Designing a nanobody against a halobacterial DUF7344 protein

The target is a DUF7344 domain-containing protein from Halobacteria.

Target sequence: MVALKTVFELLENERRRYALYYLYERDGPVPIEDVVETVERWETDGDGRVLDDGSFEEIALELQHRHLPRSAEVEFVQYDPSQNVVQINGSPPEFDAFVTIAKLLESPDD

Starting nanobody, numbered sequentially along the chain: QVQLVESGGGLVQVGGSLRLSCVVSGSTISRALLGWYRQAPGKRREMVADILSRGDTYYAGSVKGRFTISRDNAKKTSYLQMNNVKPEDTGVYYCRLLRRRTYWGQGTQVTVSS

This is the structural model for those sequences.
Amino acid sequence: MVALKTVFELLENERRRYALYYLYERDGPVPIEDVVETVERWETDGDGRVLDDGSFEEIALELQHRHLPRSAEVEFVQYDPSQNVVQINGSPPEFDAFVTIAKLLESPDD
Amino acid sequence: QVQLVESGGGLVQVGGSLRLSCVVSGSTISRALLGWYRQAPGKRREMVADILSRGDTYYAGSVKGRFTISRDNAKKTSYLQMNNVKPEDTGVYYCRLLRRRTYWGQGTQVTVSS
């Protein structure tokens, strides 16, 4: 069981919750570069801006040094920087409910 | 094919300095995140430093103020200047390139002797 406050803190930042949306729908460890590529794509879809290759490295840096370490403070997010992989495994029902609803309402993959 | 080749490792006395280099071939490094990682015997590989193509840097707390990462995009090269080295800095140092995929070098041994 995870505190509701913790779930809201995980989902408050757009880049972090986009990473968590993607990870939630994957089984097993995900290469960080796949997470970055997905987040990059989702951040550009509503904007009309042409996203250059510099955004990939900036998203990668921020995920690696801020969002993934922060997310891995809970036991159901495992981030292994030595293997450059991350996963959600064993998430509690509170997280499952909020991440599912949040992704549905935000629709980043539209 | 992308290759990362580290050099500059070796023996260094406690408190001394050493400079590592990593040359990238087979890819541009513009808009790529370059980094240095290290692995001590029996431990997991850990991040030491990362650097953006624009030059912004990030360091592990254990090396902050002692190590400096830099890059030369024209030479496709990353550098790690290691100053005031400590015994716990001993390990194999790996260059990493993150540009759509992750690429690792073969590693270069750094041994800090007292």
């Amino acid at each position: 069981m995870v505190a509701l406050k913790t779930v809201f803190e995980l989902l408050e930042n757009e880049r972090r919750r986009y990473a968590l949306y993607y990870l939630y729908e994957r089984d097993g460890p995900v290469p960080i570069e796949d997470v970055v590529e997905t987040v990059e794509r989702w951040e550009t879809d509503g904007d009309g801006r042409v996203l250059d290759d510099g955004s990939f490295e900036e998203i990668a840096l921020e995920l690696q040094h801020r969002h993934l370490p922060r997310s891995a403070e809970v036991e159901f997010v495992q981030y292994d920087p030595s293997q450059n992989v991350v996963q959600i495994n064993g998430s509690p029902p509170e997280f499952d409910a909020f991440v599912t609803i949040a992704k549905l309402l935000e629709s980043p993959d539209d | 094919q992308v290759q990362l080749v580290e050099s500059g490792g070796g023996l260094v006395q406690v408190g001394g300095s050493l400079r590592l280099s990593c040359v990238v071939s087979g890819s541009t490094i513009s808009r790529a995140l370059l980094g240095w990682y290290r692995q001590a015997p029996g431990k997991r590989r850990e991040m030491v430093a990362d650097i953006l193509s624009r030059g912004d840097t990030y360091y592990a707390g254990s090396v902050k103020g002692r190590f400096t990462i830099s890059r030369d995009n024209a030479k496709k090269t990353s550098y790690l200047q290691m100053n005031n080295v400590k015994p716990e800095d001993t390990g194999v140092y790996y260059c990493r390139l993150l540009r759509r995929r992750t690429y690792w070098g073969q590693g270069t041994q750094v041994t800090v002797s007292s």

All structures and binding outcomes here are computed predictions, and none has been measured in an experiment.

We begin with L33K, in the nanobody's CDR1, where the leucine rests against A60 and L61 on a target helix. The substitution is predicted to be strongly deleterious. The model can no longer place the nanobody reliably, probably because a charged lysine is a poor partner for these two nonpolar side chains.

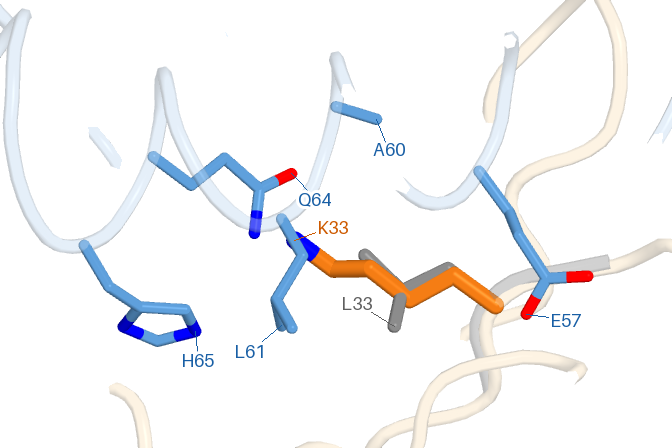
L33K laid onto the earlier pose near target A60 and L61, with the old side chain gray, the new one orange and target residues blue. In every panel, a dashed line is a polar contact in that particular model; some don't hold up in repeat predictions, and the text doesn't count them.

Next is R100I, in CDR3. The arginine forms salt bridges with the target's E40 and D53 and lies against its F56. This design is expected to reduce affinity, and its binding mode is uncertain. Isoleucine might still suit a phenylalanine, but it has neither the reach nor the charge to pair with the two acids.

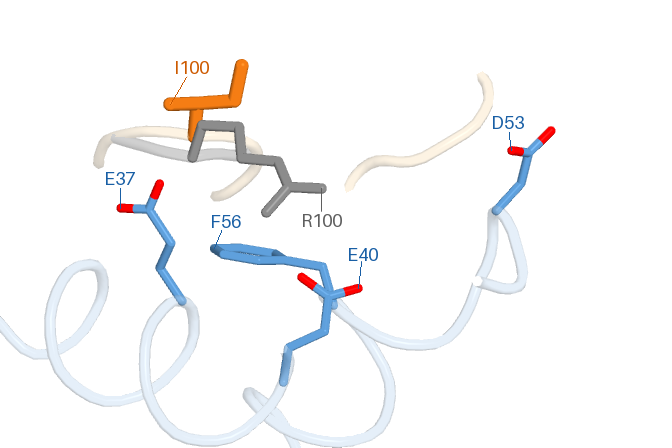
R100I with target E40, D53 and F56.

Now R100I is combined with D50F and R54N in CDR2. The nanobody's D50 touches target L61 and hydrogen-bonds to H65, while its R54 pairs with target E58. The result is a large predicted loss, with no dependable pose. It exceeds the loss from R100I alone, so giving up the CDR2 polar contacts may add to the damage, though we cannot divide the blame between those two substitutions.

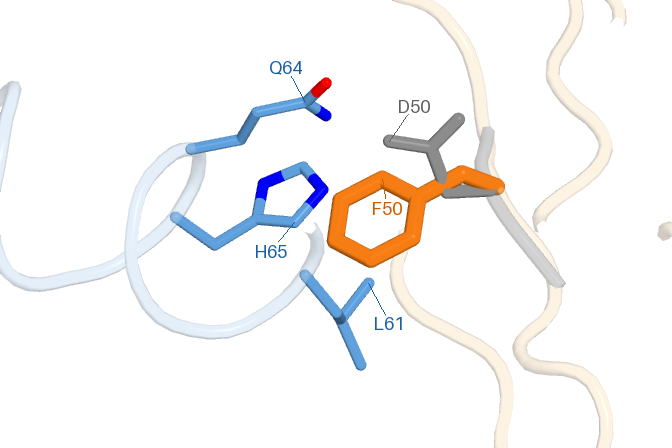
D50F laid onto the earlier pose, with target L61, Q64 and H65.

Another design joins L33K with R101Y and T102H in CDR3. R101 only grazes the target's E33, whereas T102 hydrogen-bonds to target E33 and N84. The combination is computed to be highly unfavorable, and the model does not settle on a complex. L33K does this much by itself, so we learn little about the other two.

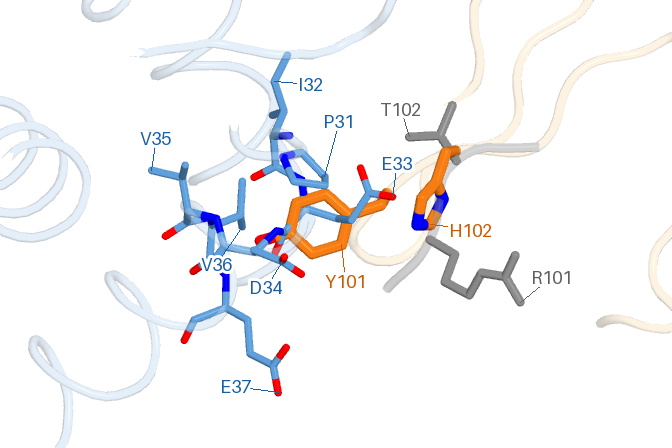
T102H and R101Y laid onto the earlier pose, near target I32, E33 and V36.

Consider R31Y, D50S and L98N together. In CDR1, R31 makes a salt bridge with target D53. D50 meets target L61 and H65, and L98 in CDR3 lightly brushes target E33, F56, A60 and Q64. This design is far inferior by the score, and its placement is unreliable. It removes a charge pair, shortens a hydrogen-bonding side chain and puts an amide beside nonpolar surface, any of which could matter.

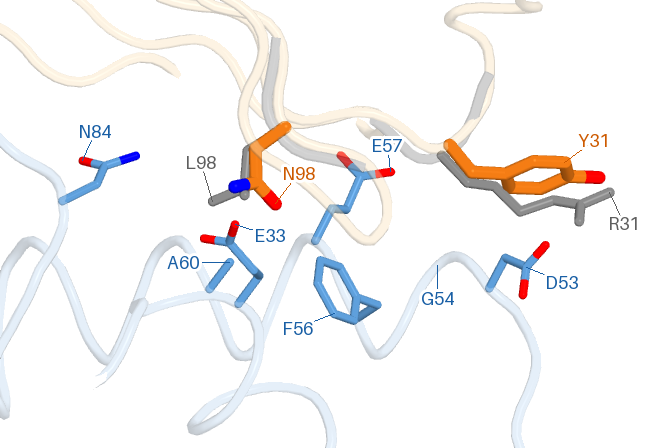
L98N and R31Y laid onto the earlier pose, near target D53, F56 and A60.

T102S removes one methyl group from the threonine that bonds to the target's E33 and N84. The substitution is predicted to be neutral. Serine keeps the bonds to E33 but loses the one to N84, which suggests that bond is dispensable. Nanobody L33 and R45 also lose some contact with the target. We keep the threonine.

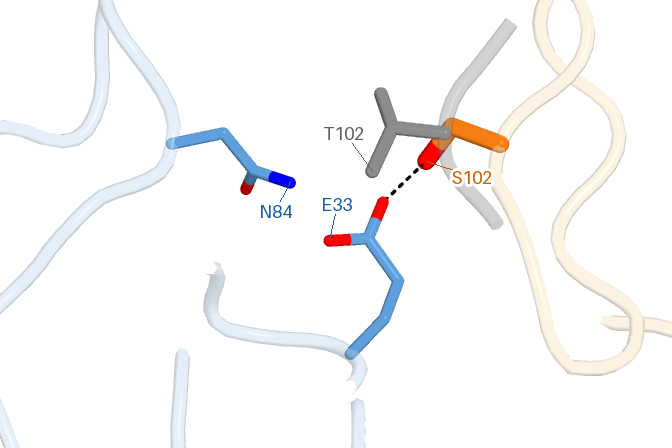
T102S with target E33 and N84.

A32K lengthens a CDR1 alanine that sits just within reach of the target's E57. It is expected to reduce affinity sharply, and no trustworthy pose emerges. A lysine near a glutamate sounds attractive, but there may be too little room here for a long side chain.

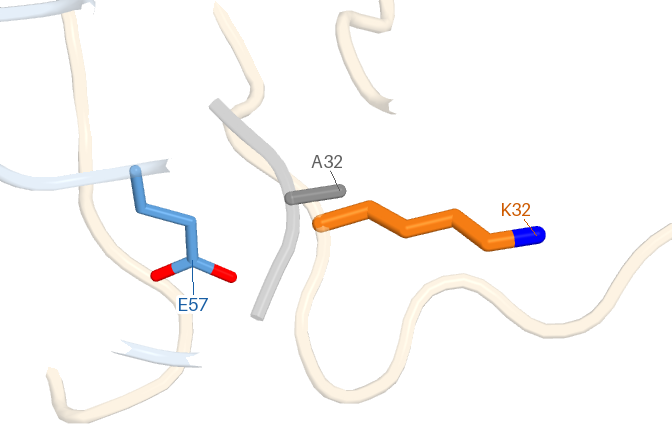
A32K with target E57.

In CDR2, S53T alters a serine that holds the target's E57 through both side-chain and backbone hydrogen bonds. Predicted affinity is essentially unchanged. Threonine makes the same bonds, presumably because it retains the hydroxyl, although nanobody Y58 slips away from target L61. The starting sequence remains the best design so far.

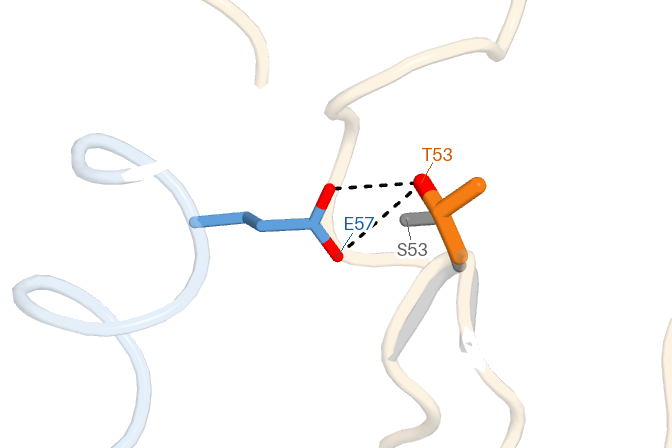
S53T with target E57.

Next door, L52I reshapes a leucine lying against the target's E57, E58 and L61. This is predicted to be beneficial. Isoleucine touches the same residues, and nanobody A32 gains a backbone hydrogen bond to target E57. Branching closer to the backbone may help the neighboring loops settle against the helix. This becomes the best design so far.

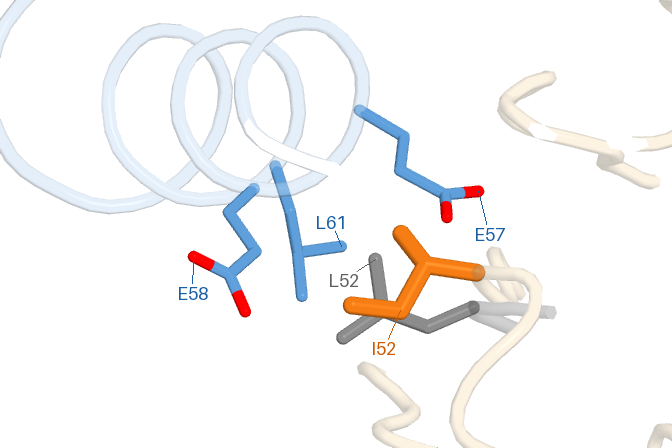
L52I with target E57, E58 and L61.

On that background come A32N, S53K and T102Y. Nanobody A32 and S53 both hydrogen-bond to target E57, and T102 bonds to target E33 and N84. Together they give a large predicted loss and leave the binding mode unresolved. Each new side chain is larger than the old, so crowding is plausible, as is the cost of losing two hydroxyls from their positions, but no single cause is isolated.

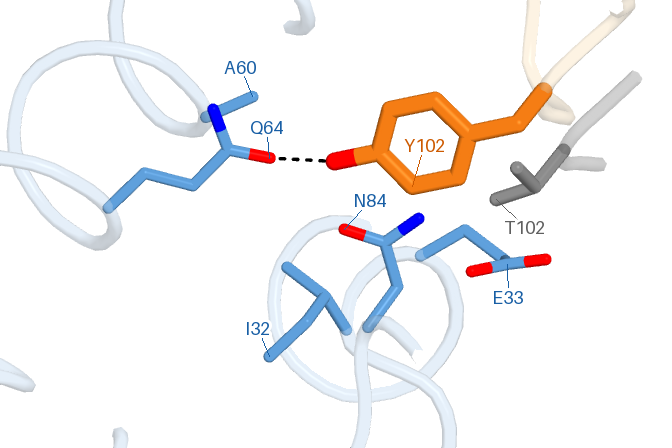
T102Y with target I32, E33 and N84.

We then try R31E, D56R and L98F. Nanobody R31 pairs with target D53, D56 in CDR2 has only a glancing contact with target L61, and L98 now leans on target E33. The combination is expected to enhance affinity. The new R56 forms salt bridges with target E58 and E62 and lies along L61 and E62, while F98 spreads across target E33, V36, F56, A60 and Q64. Meanwhile, E31 gives up the salt bridge, and hydrogen bonds from nanobody R45 to target S82 and from T102 to target N84 disappear. Better charge matching and broader packing probably outweigh these costs, though no one substitution can claim the credit. All three enter the best design so far.

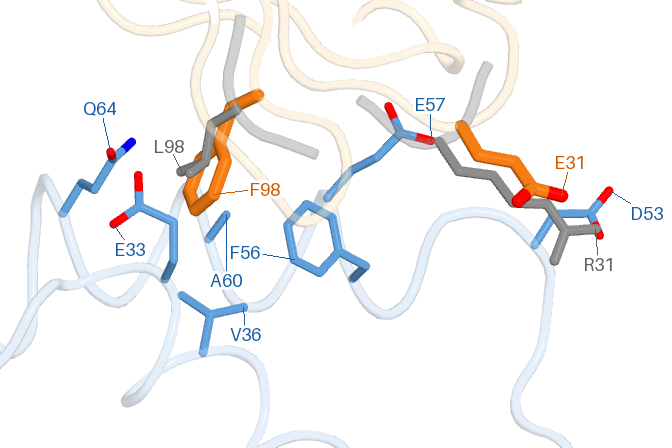
L98F and R31E with target E33, V36, D53, F56 and A60.

F98M exchanges that ring, with its wide contact from target E33 to Q64, for a flexible chain. It is computed to be neutral. Methionine touches target I32, E33 and F56, and the two hydrogen bonds just lost return, although nanobody L33 parts from target L61. The site seems to accept sizeable nonpolar side chains whether aromatic or not. Phenylalanine stays.

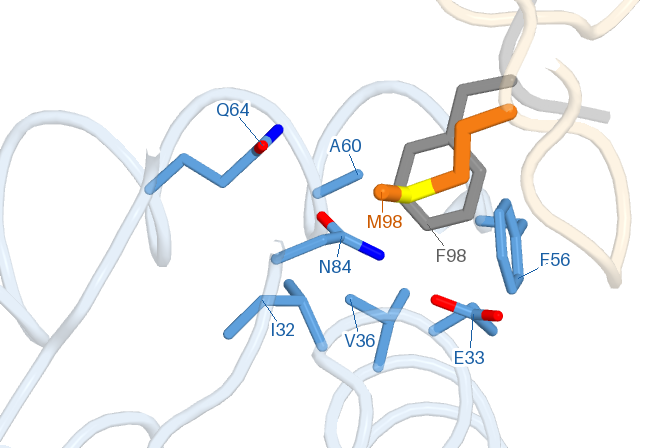
F98M with target I32, E33, V36 and F56.

I52L restores the original leucine where isoleucine meets the target's E57, E58 and L61. The reversal is computed to be strongly unfavorable. Leucine reaches the same residues, and nanobody T102 even regains its bond to target N84, so the contacts do not explain the drop. Still, both comparisons at this position favor isoleucine, which we retain.

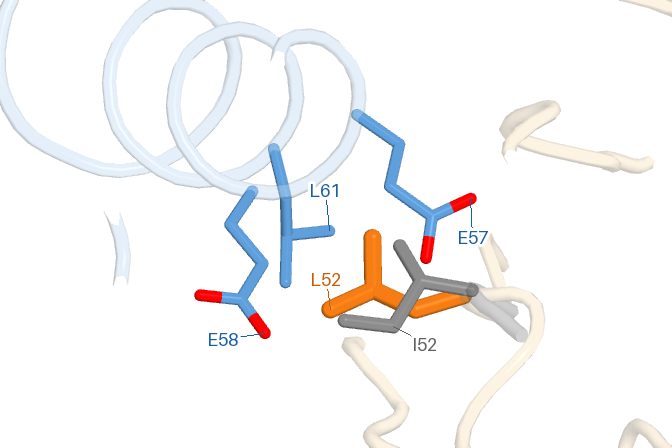
I52L with target E57, E58 and L61.

L33F puts a ring in place of the leucine beside the target's A60 and L61. The design is inferior by the score. Phenylalanine keeps both contacts and adds target E57, but nanobody E31 now presses against target D53, bringing two negative charges together. The extra bulk may shift CDR1 unfavorably. Taken with L33K, this suggests that both size and nonpolar character matter here.

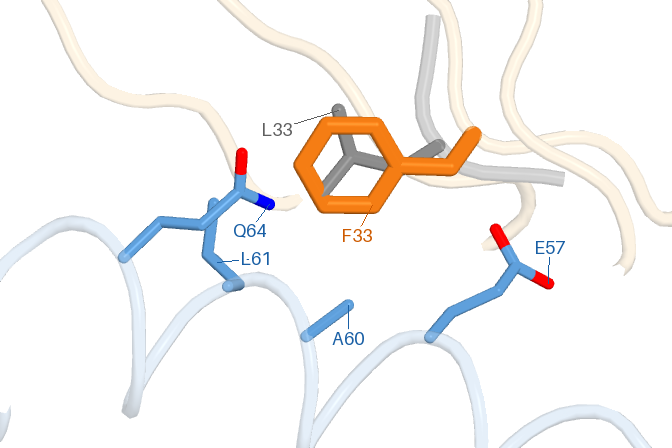
L33F with target E57, A60 and L61.

T102I replaces a threonine that, in the best design so far, hydrogen-bonds only to the target's E33. It brings a predicted gain. Isoleucine nestles against target I32, E33 and N84 and makes a backbone hydrogen bond to E33, while nanobody F98 also reaches target I32. Nonpolar packing seems to be worth more here than the hydroxyl that threonine and serine offer. We carry I102 forward.

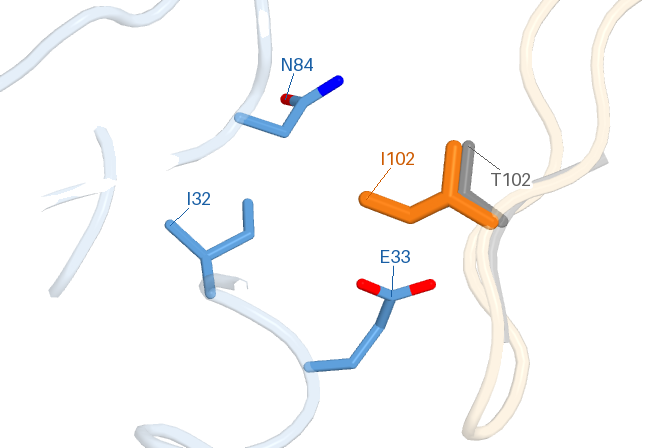
T102I with target I32, E33 and N84.

R96N shortens a CDR3 arginine that hydrogen-bonds to the target's Q64 and N84. The substitution is predicted to be deleterious. Asparagine makes no lasting contact with the target, and nanobody I102 loses its contact with target I32. An amide can form hydrogen bonds, but this one is probably too short to reach either partner, so arginine stays.

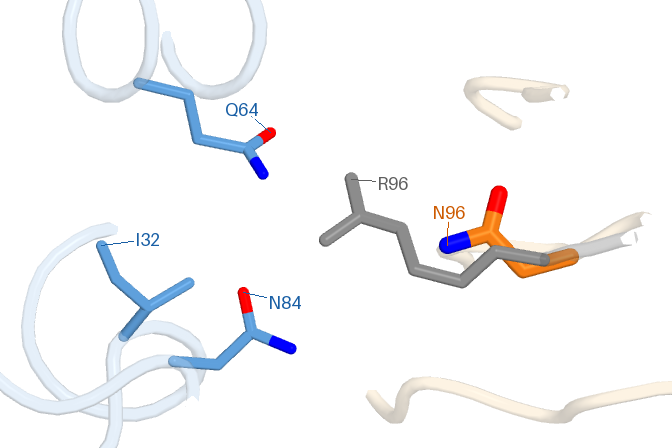
R96N with target I32, Q64 and N84.

The best design overall carries R31E, L52I, D56R, L98F and T102I. It is far superior to the start in predicted binding, and its interface is modelled with confidence.

Final sequence: QVQLVESGGGLVQVGGSLRLSCVVSGSTISEALLGWYRQAPGKRREMVADIISRGRTYYAGSVKGRFTISRDNAKKTSYLQMNNVKPEDTGVYYCRLFRRRIYWGQGTQVTVSS

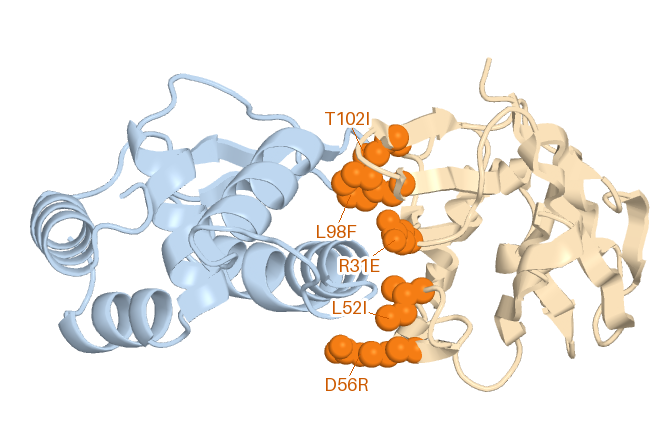
The final complex, with the target pale blue, the nanobody pale orange and side chains that differ from the start as orange spheres.

So what does this target want from a binder? The predictions favor well-fitted nonpolar side chains on its helices. On the nanobody, that means leucine at 33 against target A60 and L61, and isoleucine rather than leucine at 52. It also means phenylalanine or methionine at 98 near target F56, and isoleucine at 102 against target I32.

Around these, the predictions favor long basic side chains that reach polar partners. Nanobody R100 pairs with target E40, and R96 bonds to target Q64 and N84. R56, tested only in combination, pairs with target E58 and E62. Serine or threonine at nanobody position 53 holds target E57. The nanobody's D50 with target H65 and its R44 with target D80 persist as well, although their separate worth is untested.

The predictions argue against lysine or phenylalanine at nanobody position 33, lysine in place of the small A32, and the shorter replacements tried for R96 and R100. Even on this acidic target, positive charge appears to help only where it has room and an appropriate partner within reach.